# Binder design against an Aha1-like protein from Agromyces

The target is an Activator of Hsp90 ATPase homolog 1-like protein from Agromyces, or possibly one domain of it.

Target sequence: MGGMDVFVARSGGLAGIRLTWHVKVDDQPDADDWFVLIEEIPWNEVPPVPPEPDRFTWDIRCEPSDPTEPGGRDPIAQTAEATLAERQLTGPWRQLVDRVRETTEPQREAPRAPRAR

The site combines a loop carrying Leu14, Ala15 and Ile17, a second loop carrying Asp54 and Arg55, and a proline-rich tail around Pro111 and Pro114. Arg10, Phe56 and Arg108 contribute from strands, and Glu86, Arg94 and Arg101 from helices.

The starting design is an 82-residue minibinder that meets this surface mainly through its first two helices.

Starting sequence: MSREEFIELFLKKFKDFLKRIKEYKRRKREEGGEAEERERELYDDLEDLLFFLIKYRENFNEEEFEFLLKIFRKLVKKVFKQ

This is the structural model for those sequences.
């Protein structure tokens, strides 16, 4: 498989700050280790759990870097993604997120204006 | 939003964080192992709260900001206090 992009977002928490990370795996010197780790992710085995108020929620998404030729394929059909509550961020999910956080700096987004009510 | 409403907003967030610190310390005494996950989450909350306070620095006069920062420093001490 060609290149891969990994996106991680953390939202929620007490301040509502959203952090986003983006790693281009094929640009990494350890790309093979990344592919092994990503292959271990159980994308379809995340149980639905209700979000806990004011705790963090994690969105994790992997997609092919070349959505066009010669594939011409729907990038969404090739995309793997999951949404995890903080308590579900364990095992290979935790390992993936930790590697992403060690590899790049996040972009920070505050909530728009704080609300009085 | 008025400055008073901003202050009340931050005080509520600080109060909620204090509750989390107390819950963490209670769980640490009772459970041990799961406390490590909560500790990392507390550090993330703390970092976010600081960013939030600095982001809205311009919404306060010097006295108001120093007041909020003083409270925030007390919360930091509680996180690291055994």
């Amino acid at each position: 498989m060609g290149g891969m992009d990994v996106f991680v977002a953390r939202s929620g928490g007490l301040a509502g700050i959203r952090l986003t990370w983006h790693v281009k795996v094929d640009d990494q010197p350890d790309a093979d280790d990344w592919f092994v780790l990503i292959e271990e992710i159980p994308w379809n085995e995340v149980p639905p759990v209700p979000p806990e108020p004011d705790r963090f929620t994690w969105d994790i998404r992997c997609e092919p870097s070349d959505p066009t030729e010669p594939g011409g394929r729907d990038p969404i059909a090739q995309t793997a993604e999951a949404t995890l509550a903080e308590r579900q961020l364990t095992g290979p999910w935790r390992q993936l997120v930790d590697r992403v956080r060690e590899t790049t700096e996040p972009q920070r987004e505050a909530p728009r204006a704080p609300r009085a009510r | 939003m008025s400055r008073e409403e901003f202050i009340e907003l931050f005080l509520k967030k600080f109060k909620d964080f204090l509750k989390r610190i107390k819950e963490y310390k209670r769980r640490k005494r009772e459970e041990g192992g799961e406390a490590e996950e909560r500790e990392r989450e507390l550090y993330d909350d703390l970092e976010d709260l600081l960013f939030f306070l600095i982001k809205y620095r311009e919404n306060f006069n010097e006295e108001e900001f120093e007041f909020l920062l003083k409270i925030f420093r007390k919360l930091v001490k509680k996180v690291f206090k055994q």

All structures and effects on binding described here are computed, so they are plausible estimates and not measurements. Each variant is built on, and compared with, the best design so far, called the template.

## The two helices around target Leu14

D44W/D45I ranks far worse than the starting design. On the binder's second helix, Asp44 forms salt bridges with target Arg10 and Arg101, while Asp45 rests against Leu14 and Phe56. With both replaced, no reliable complex is predicted. Removing a carboxylate from between arginines is a plausible cause, but the two mutations cannot be separated.

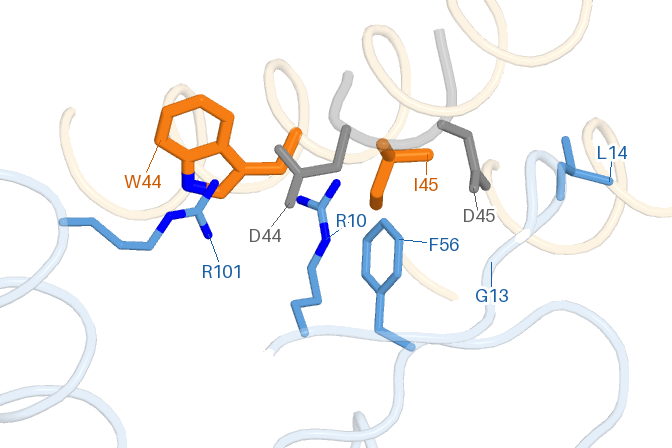
D44W/D45I near target Arg10, Leu14, Phe56 and Arg101, with old side chains in gray, new ones in orange and target residues in blue. Throughout, dashed lines are the polar contacts of just the one model drawn; the discussion ignores those that don't recur across predictions.

D16K improves predicted binding. Asp16, on the binder's first helix, only grazes target Leu14, whereas lysine lies against it and forms a salt bridge with Asp54. A long, positive side chain probably suits this mix of hydrocarbon and acid. Elsewhere, binder Arg40 pairs with target Asp98 and some tail contacts lapse. D16K is carried forward into the template.

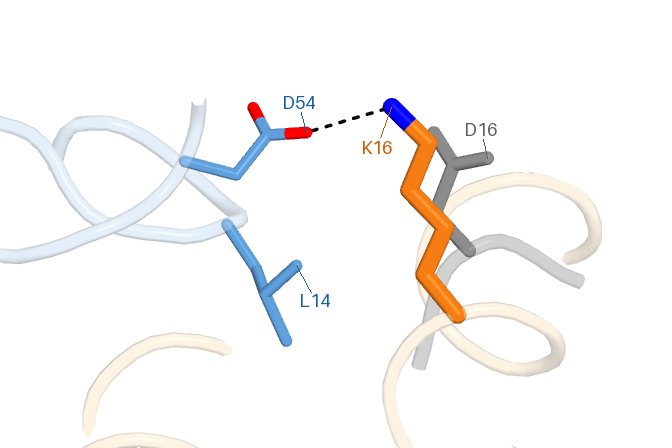
D16K with target Leu14 and Asp54.

## Binder position 48 and the loop backbone

D48N brings a large predicted loss. In the template, binder Asp48 hydrogen bonds to the backbone of target Leu14, Ala15 and Ile17. Asparagine still touches Ile17 and bonds to Arg10, but gives up those backbone bonds. Because the two side chains are almost the same size, the likely requirement is the carboxylate, which accepts hydrogen bonds on both oxygens and complements the nearby arginine.

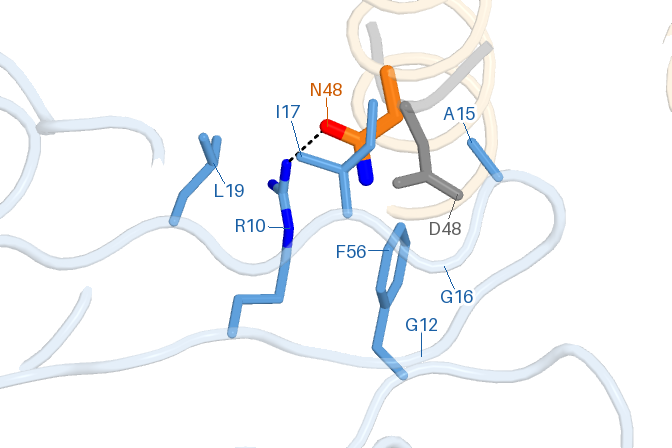
D48N with target Arg10, Ala15, Ile17 and Phe56.

F17L/D48Y is strongly disfavored by the calculation, which finds no dependable placement for the binder. Binder Phe17 had covered target Leu14, and Asp48 had held the loop backbone. A bulky tyrosine is unlikely to reproduce those bonds, though the smaller leucine may contribute to the loss too.

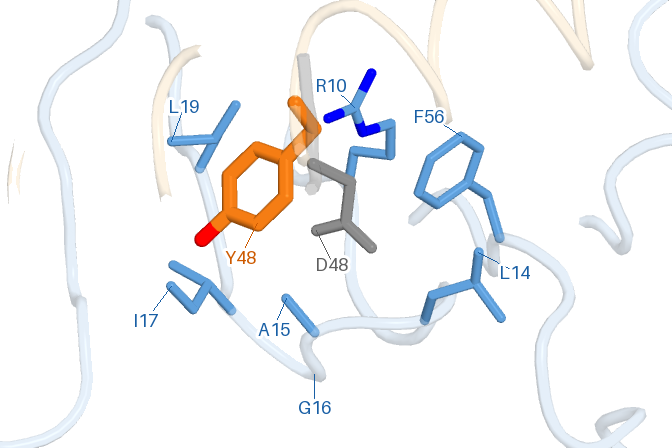
D48Y with target Arg10, Leu14, Ala15 and Ile17.

D48V also ranks far worse, again without a trustworthy complex. Valine offers the target's loop backbone no side-chain hydrogen bonds, and its hydrophobicity apparently cannot compensate, despite the nearby Ile17 and Phe56.

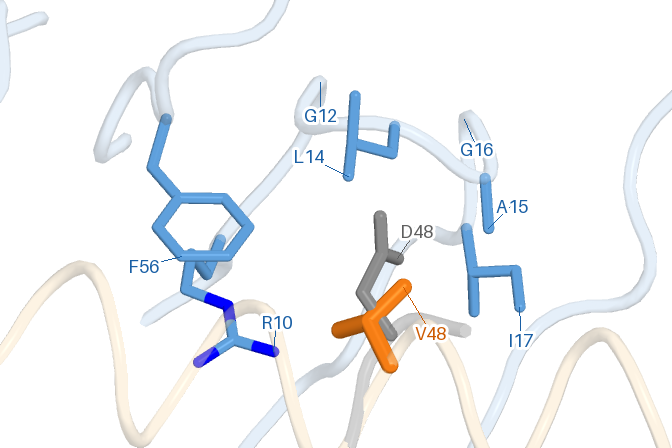
D48V with target Arg10, Leu14, Ala15, Ile17 and Phe56.

## The edge by target Arg108

F51Y leaves predicted binding essentially unchanged. Binder Phe51, on the second helix, contacts target Ile17, Leu19 and Arg108. Tyrosine keeps Ile17 and Arg108 but loses Leu19, and its hydroxyl finds no evident partner. The template retains phenylalanine.

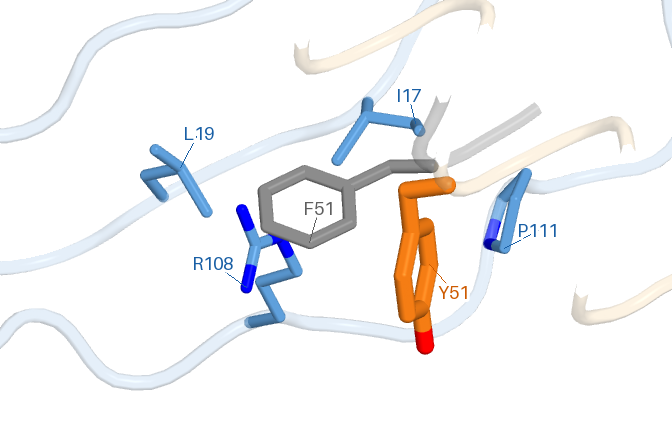
F51Y with target Ile17, Leu19, Arg108 and Pro111.

I54Q ranks about level with the template and is not kept. Binder Ile54 only brushes target Arg108, and glutamine makes no consistent contact, suggesting that this position lies outside the working interface.

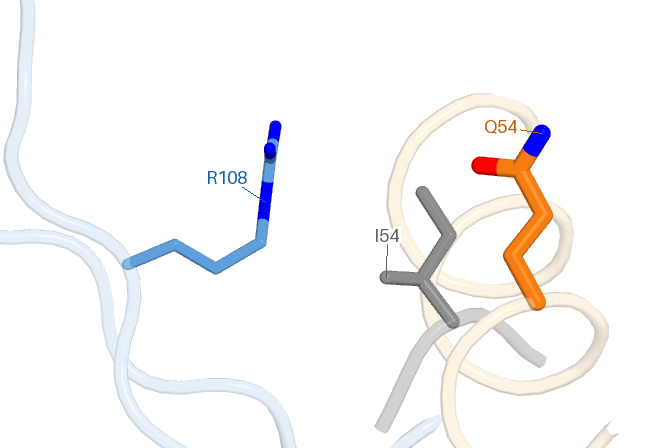
I54Q with target Arg108.

## From target Asp54 to Arg10

R20W reduces predicted binding. Arg20, on the binder's first helix, lies along target Leu14 and Asp54 and hydrogen bonds to the Asp54 backbone. Tryptophan keeps only the Leu14 contact. Arginine's flexible reach and polar tip seem to serve the two loops better than a rigid ring does.

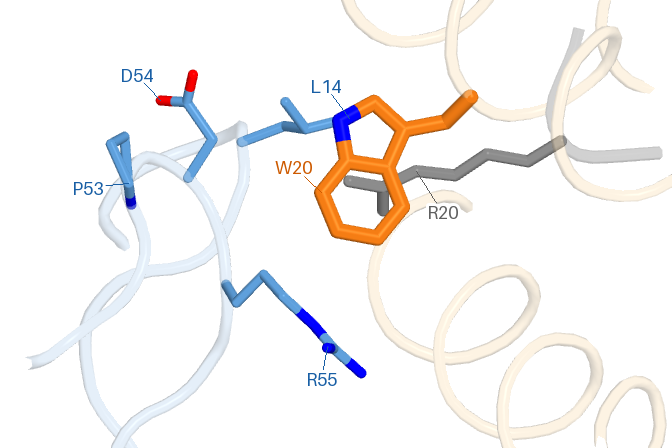
R20W with target Leu14, Pro53, Asp54 and Arg55.

With K13M/D48L, predicted binding is greatly reduced and the binder's position becomes uncertain. Binder Lys13 and Asp48 both hydrogen bond to the backbone of the target's Leu14 loop, and neither replacement can do the same. Since other changes at 48 are very costly on their own, this says little about Lys13.

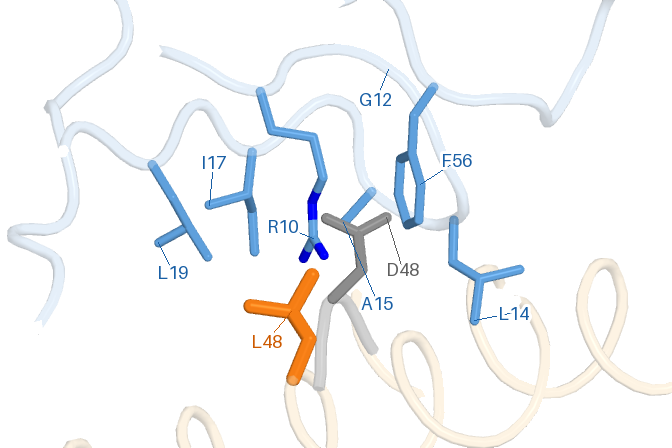
D48L with target Arg10, Leu14, Ala15 and Ile17.

R20L/D48N ranks far worse. Binder Leu20 keeps contact with target Leu14 but loses Asp54, while Asn48 again trades the loop backbone for Arg10. D48N alone produces a large loss, so the cost of R20L is unknown.

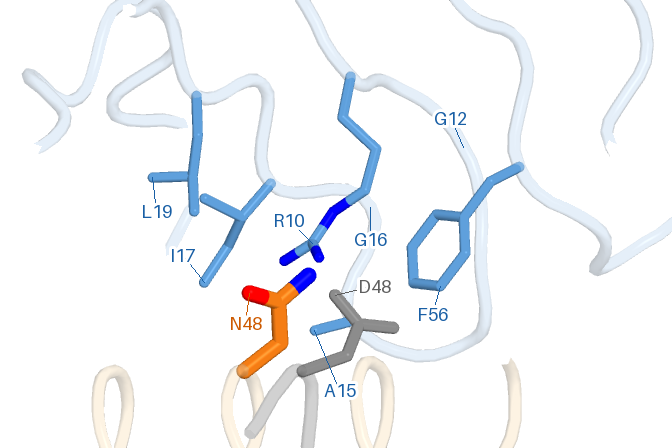
D48N with target Arg10, Ala15, Ile17 and Phe56.

D44S/D48I is another large predicted loss, with no credible complex. Serine cannot replace binder Asp44's salt bridges to target Arg10 and Arg101, and isoleucine cannot replace Asp48's backbone bonds. The result fits a need for acidic residues here without isolating the role of Asp44.

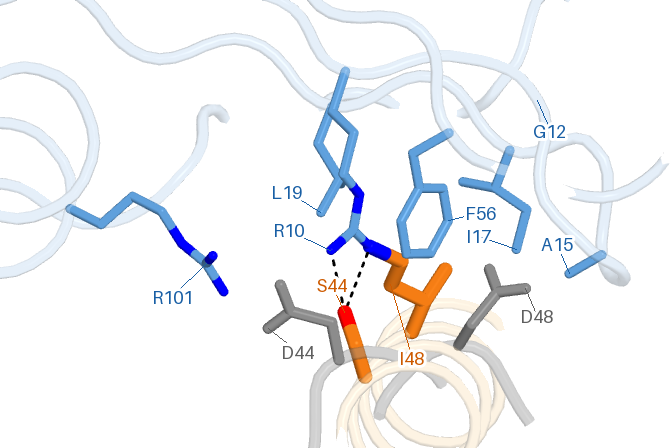
D44S/D48I with target Arg10, Ile17, Phe56 and Arg101.

## Along the second helix

F51D has no clear effect on predicted binding. Aspartate gives up the binder ring's contact with target Leu19, stays against Ile17 and forms a salt bridge with Arg108. The new charge pair may offset the lost hydrophobic surface, and the template stays as it is.

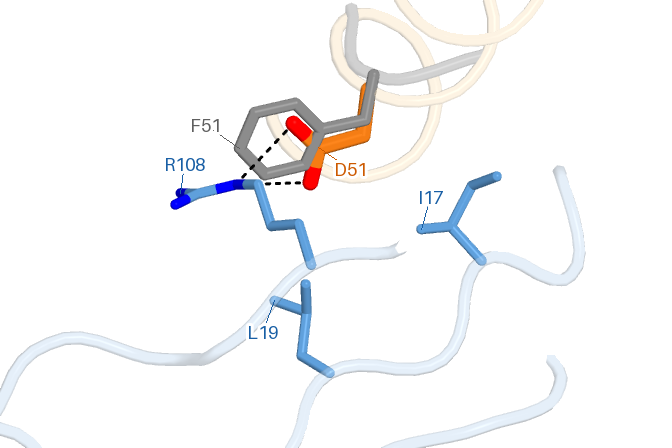
F51D with target Ile17, Leu19 and Arg108.

F17Y/D45G is heavily disfavored. Binder Tyr17 meets target Leu14 as phenylalanine did, but Gly45 loses aspartate's contact with Leu14 and only skims Phe56. Glycine may leave a gap and loosen the helix, although a penalty from the tyrosine hydroxyl cannot be excluded.

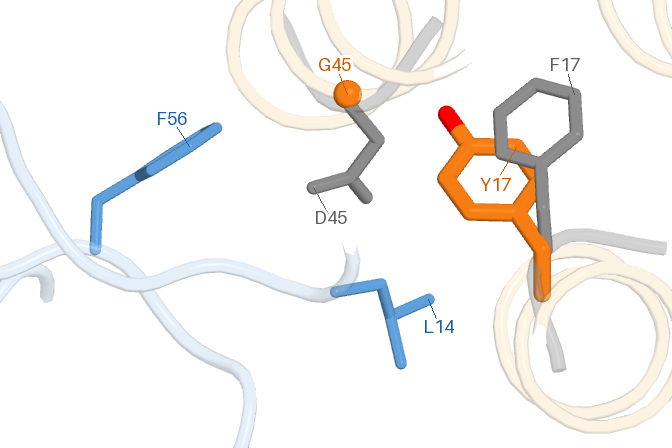
F17Y/D45G with target Leu14 and Phe56.

E41V/F51Y ranks about the same as the template and is not adopted. Binder Glu41 pairs with target Arg55 but also sits near the like-charged Glu86. Valine removes both the attraction and the repulsion, which may roughly cancel. Tyr51 keeps the contacts of phenylalanine, in line with its neutral result alone.

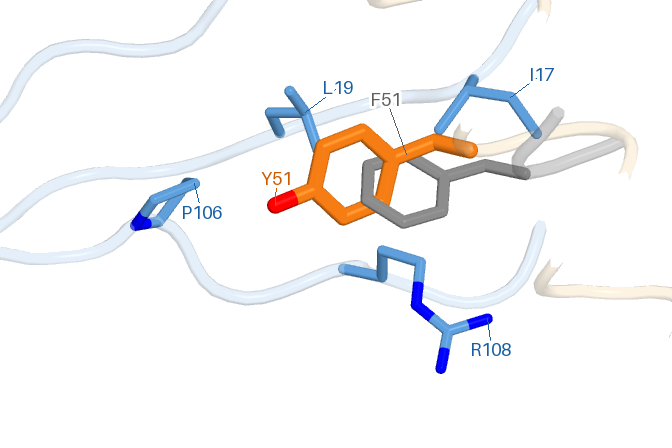
F51Y with target Ile17, Leu19, Pro106 and Arg108.

## Between the loops and the proline-rich tail

For K16M/F52Y, predicted binding is about unchanged. Binder Met16 touches target Leu14 and Asp54 without a salt bridge, and Lys13 pairs with Asp54 instead, leaving the Leu14 backbone. Tyr52 keeps phenylalanine's contact with Ala15 and exchanges Ile17 for Pro111, while binder Tyr56 gains a hydrogen bond to the Pro111 backbone. Gains and losses may balance, and the variant is not kept.

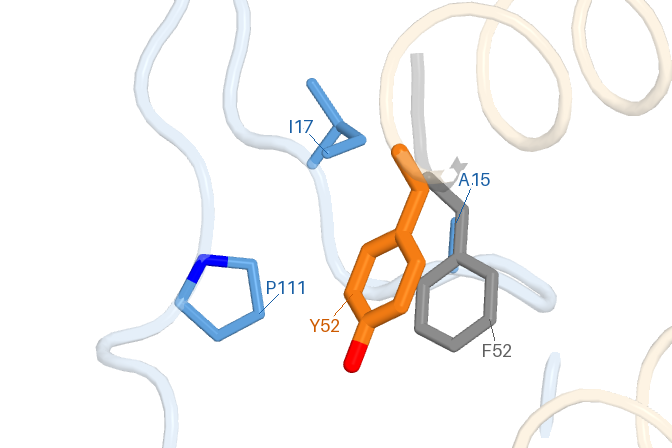
F52Y with target Ala15, Ile17 and Pro111.

D45N/F52Y gives a predicted gain. Binder Asp45 simply touched target Leu14, whereas asparagine also hydrogen bonds to its backbone and contacts Phe56. An amide can donate a hydrogen bond, which a carboxylate cannot. Tyr52 again reaches Pro111, and Tyr56 again bonds to that residue's backbone. Neither mutation is tested alone, so the credit belongs to the pair, and both join the template.

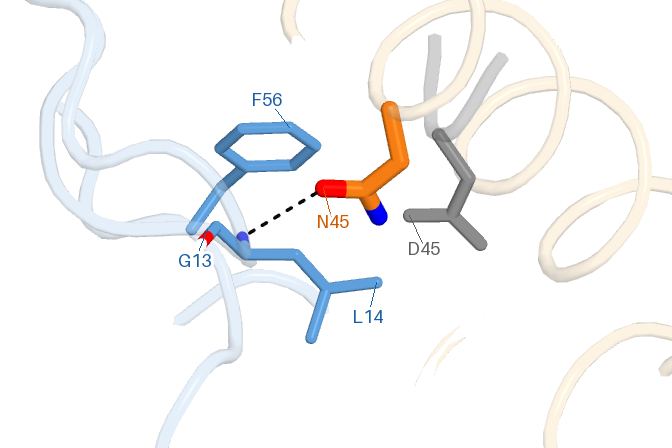
D45N with target Gly13, Leu14 and Phe56.

## Beside target Arg94

R40Y ranks worse than the updated template. Binder Arg40, on the second helix, lies against target Arg94 despite their like charges. Tyrosine keeps that contact and removes the repulsion, and binder Asp44 adds closer packing with Arg10. These contacts do not explain the predicted loss, and Arg40 stays.

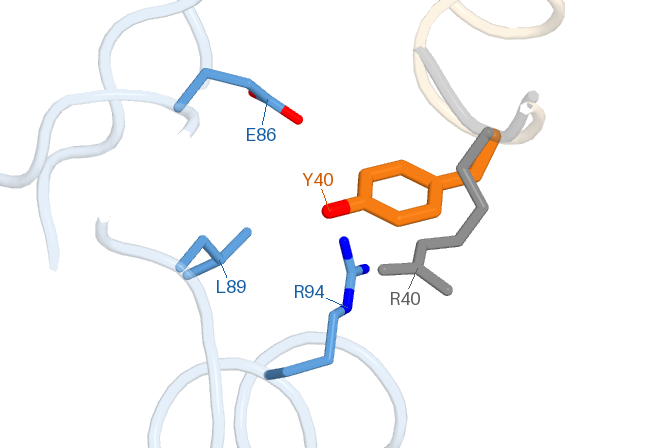
R40Y with target Glu86, Leu89 and Arg94.

## The assembled interface

The best design carries D16K, D45N and F52Y. It ranks far better than the starting design, and its interface is predicted with confidence.

Final sequence: MSREEFIELFLKKFKKFLKRIKEYKRRKREEGGEAEERERELYDNLEDLLFYLIKYRENFNEEEFEFLLKIFRKLVKKVFKQ

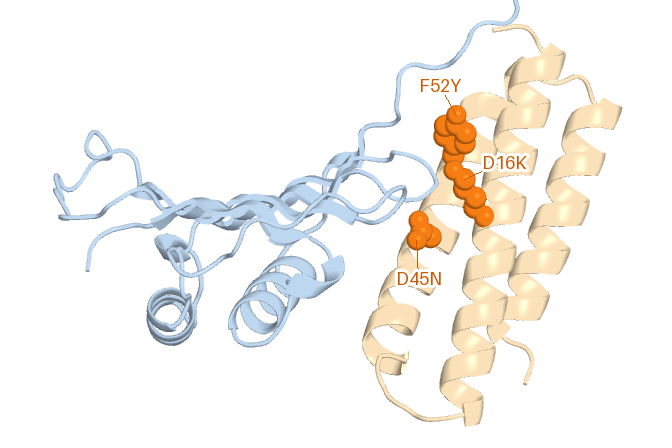
The final complex, with the target in pale blue, the binder in pale orange and side chains that differ from the start as orange spheres.

## What the predictions favor

Aspartate at binder position 48 is the clearest preference, since every variant replacing it ranks far worse, even with asparagine. It bonds to the target's Leu14 loop backbone in the D16K template but pairs with Arg10 in the starting and final models, so its exact partner is less certain than the need for it. Asp44, facing target Arg10 and Arg101, is also worth keeping, though it is only changed alongside other residues.

Around target Leu14 and Asp54, the calculation favors long, basic side chains at binder positions 16 and 20, which combine hydrocarbon contact with a polar tip. Lys13 and Phe17 complete that patch but are not tested individually. Asn45, bonding to the Leu14 backbone, and Tyr52, spanning Ala15 and Pro111, are favored as a pair.

Binder positions 51 and 54, and probably 41, tolerate the changes tried without a predicted gain. The predictions argue against hydrophobic replacements for the central aspartates, tryptophan at 20, tyrosine at 40, and glycine at 45 combined with tyrosine at 17.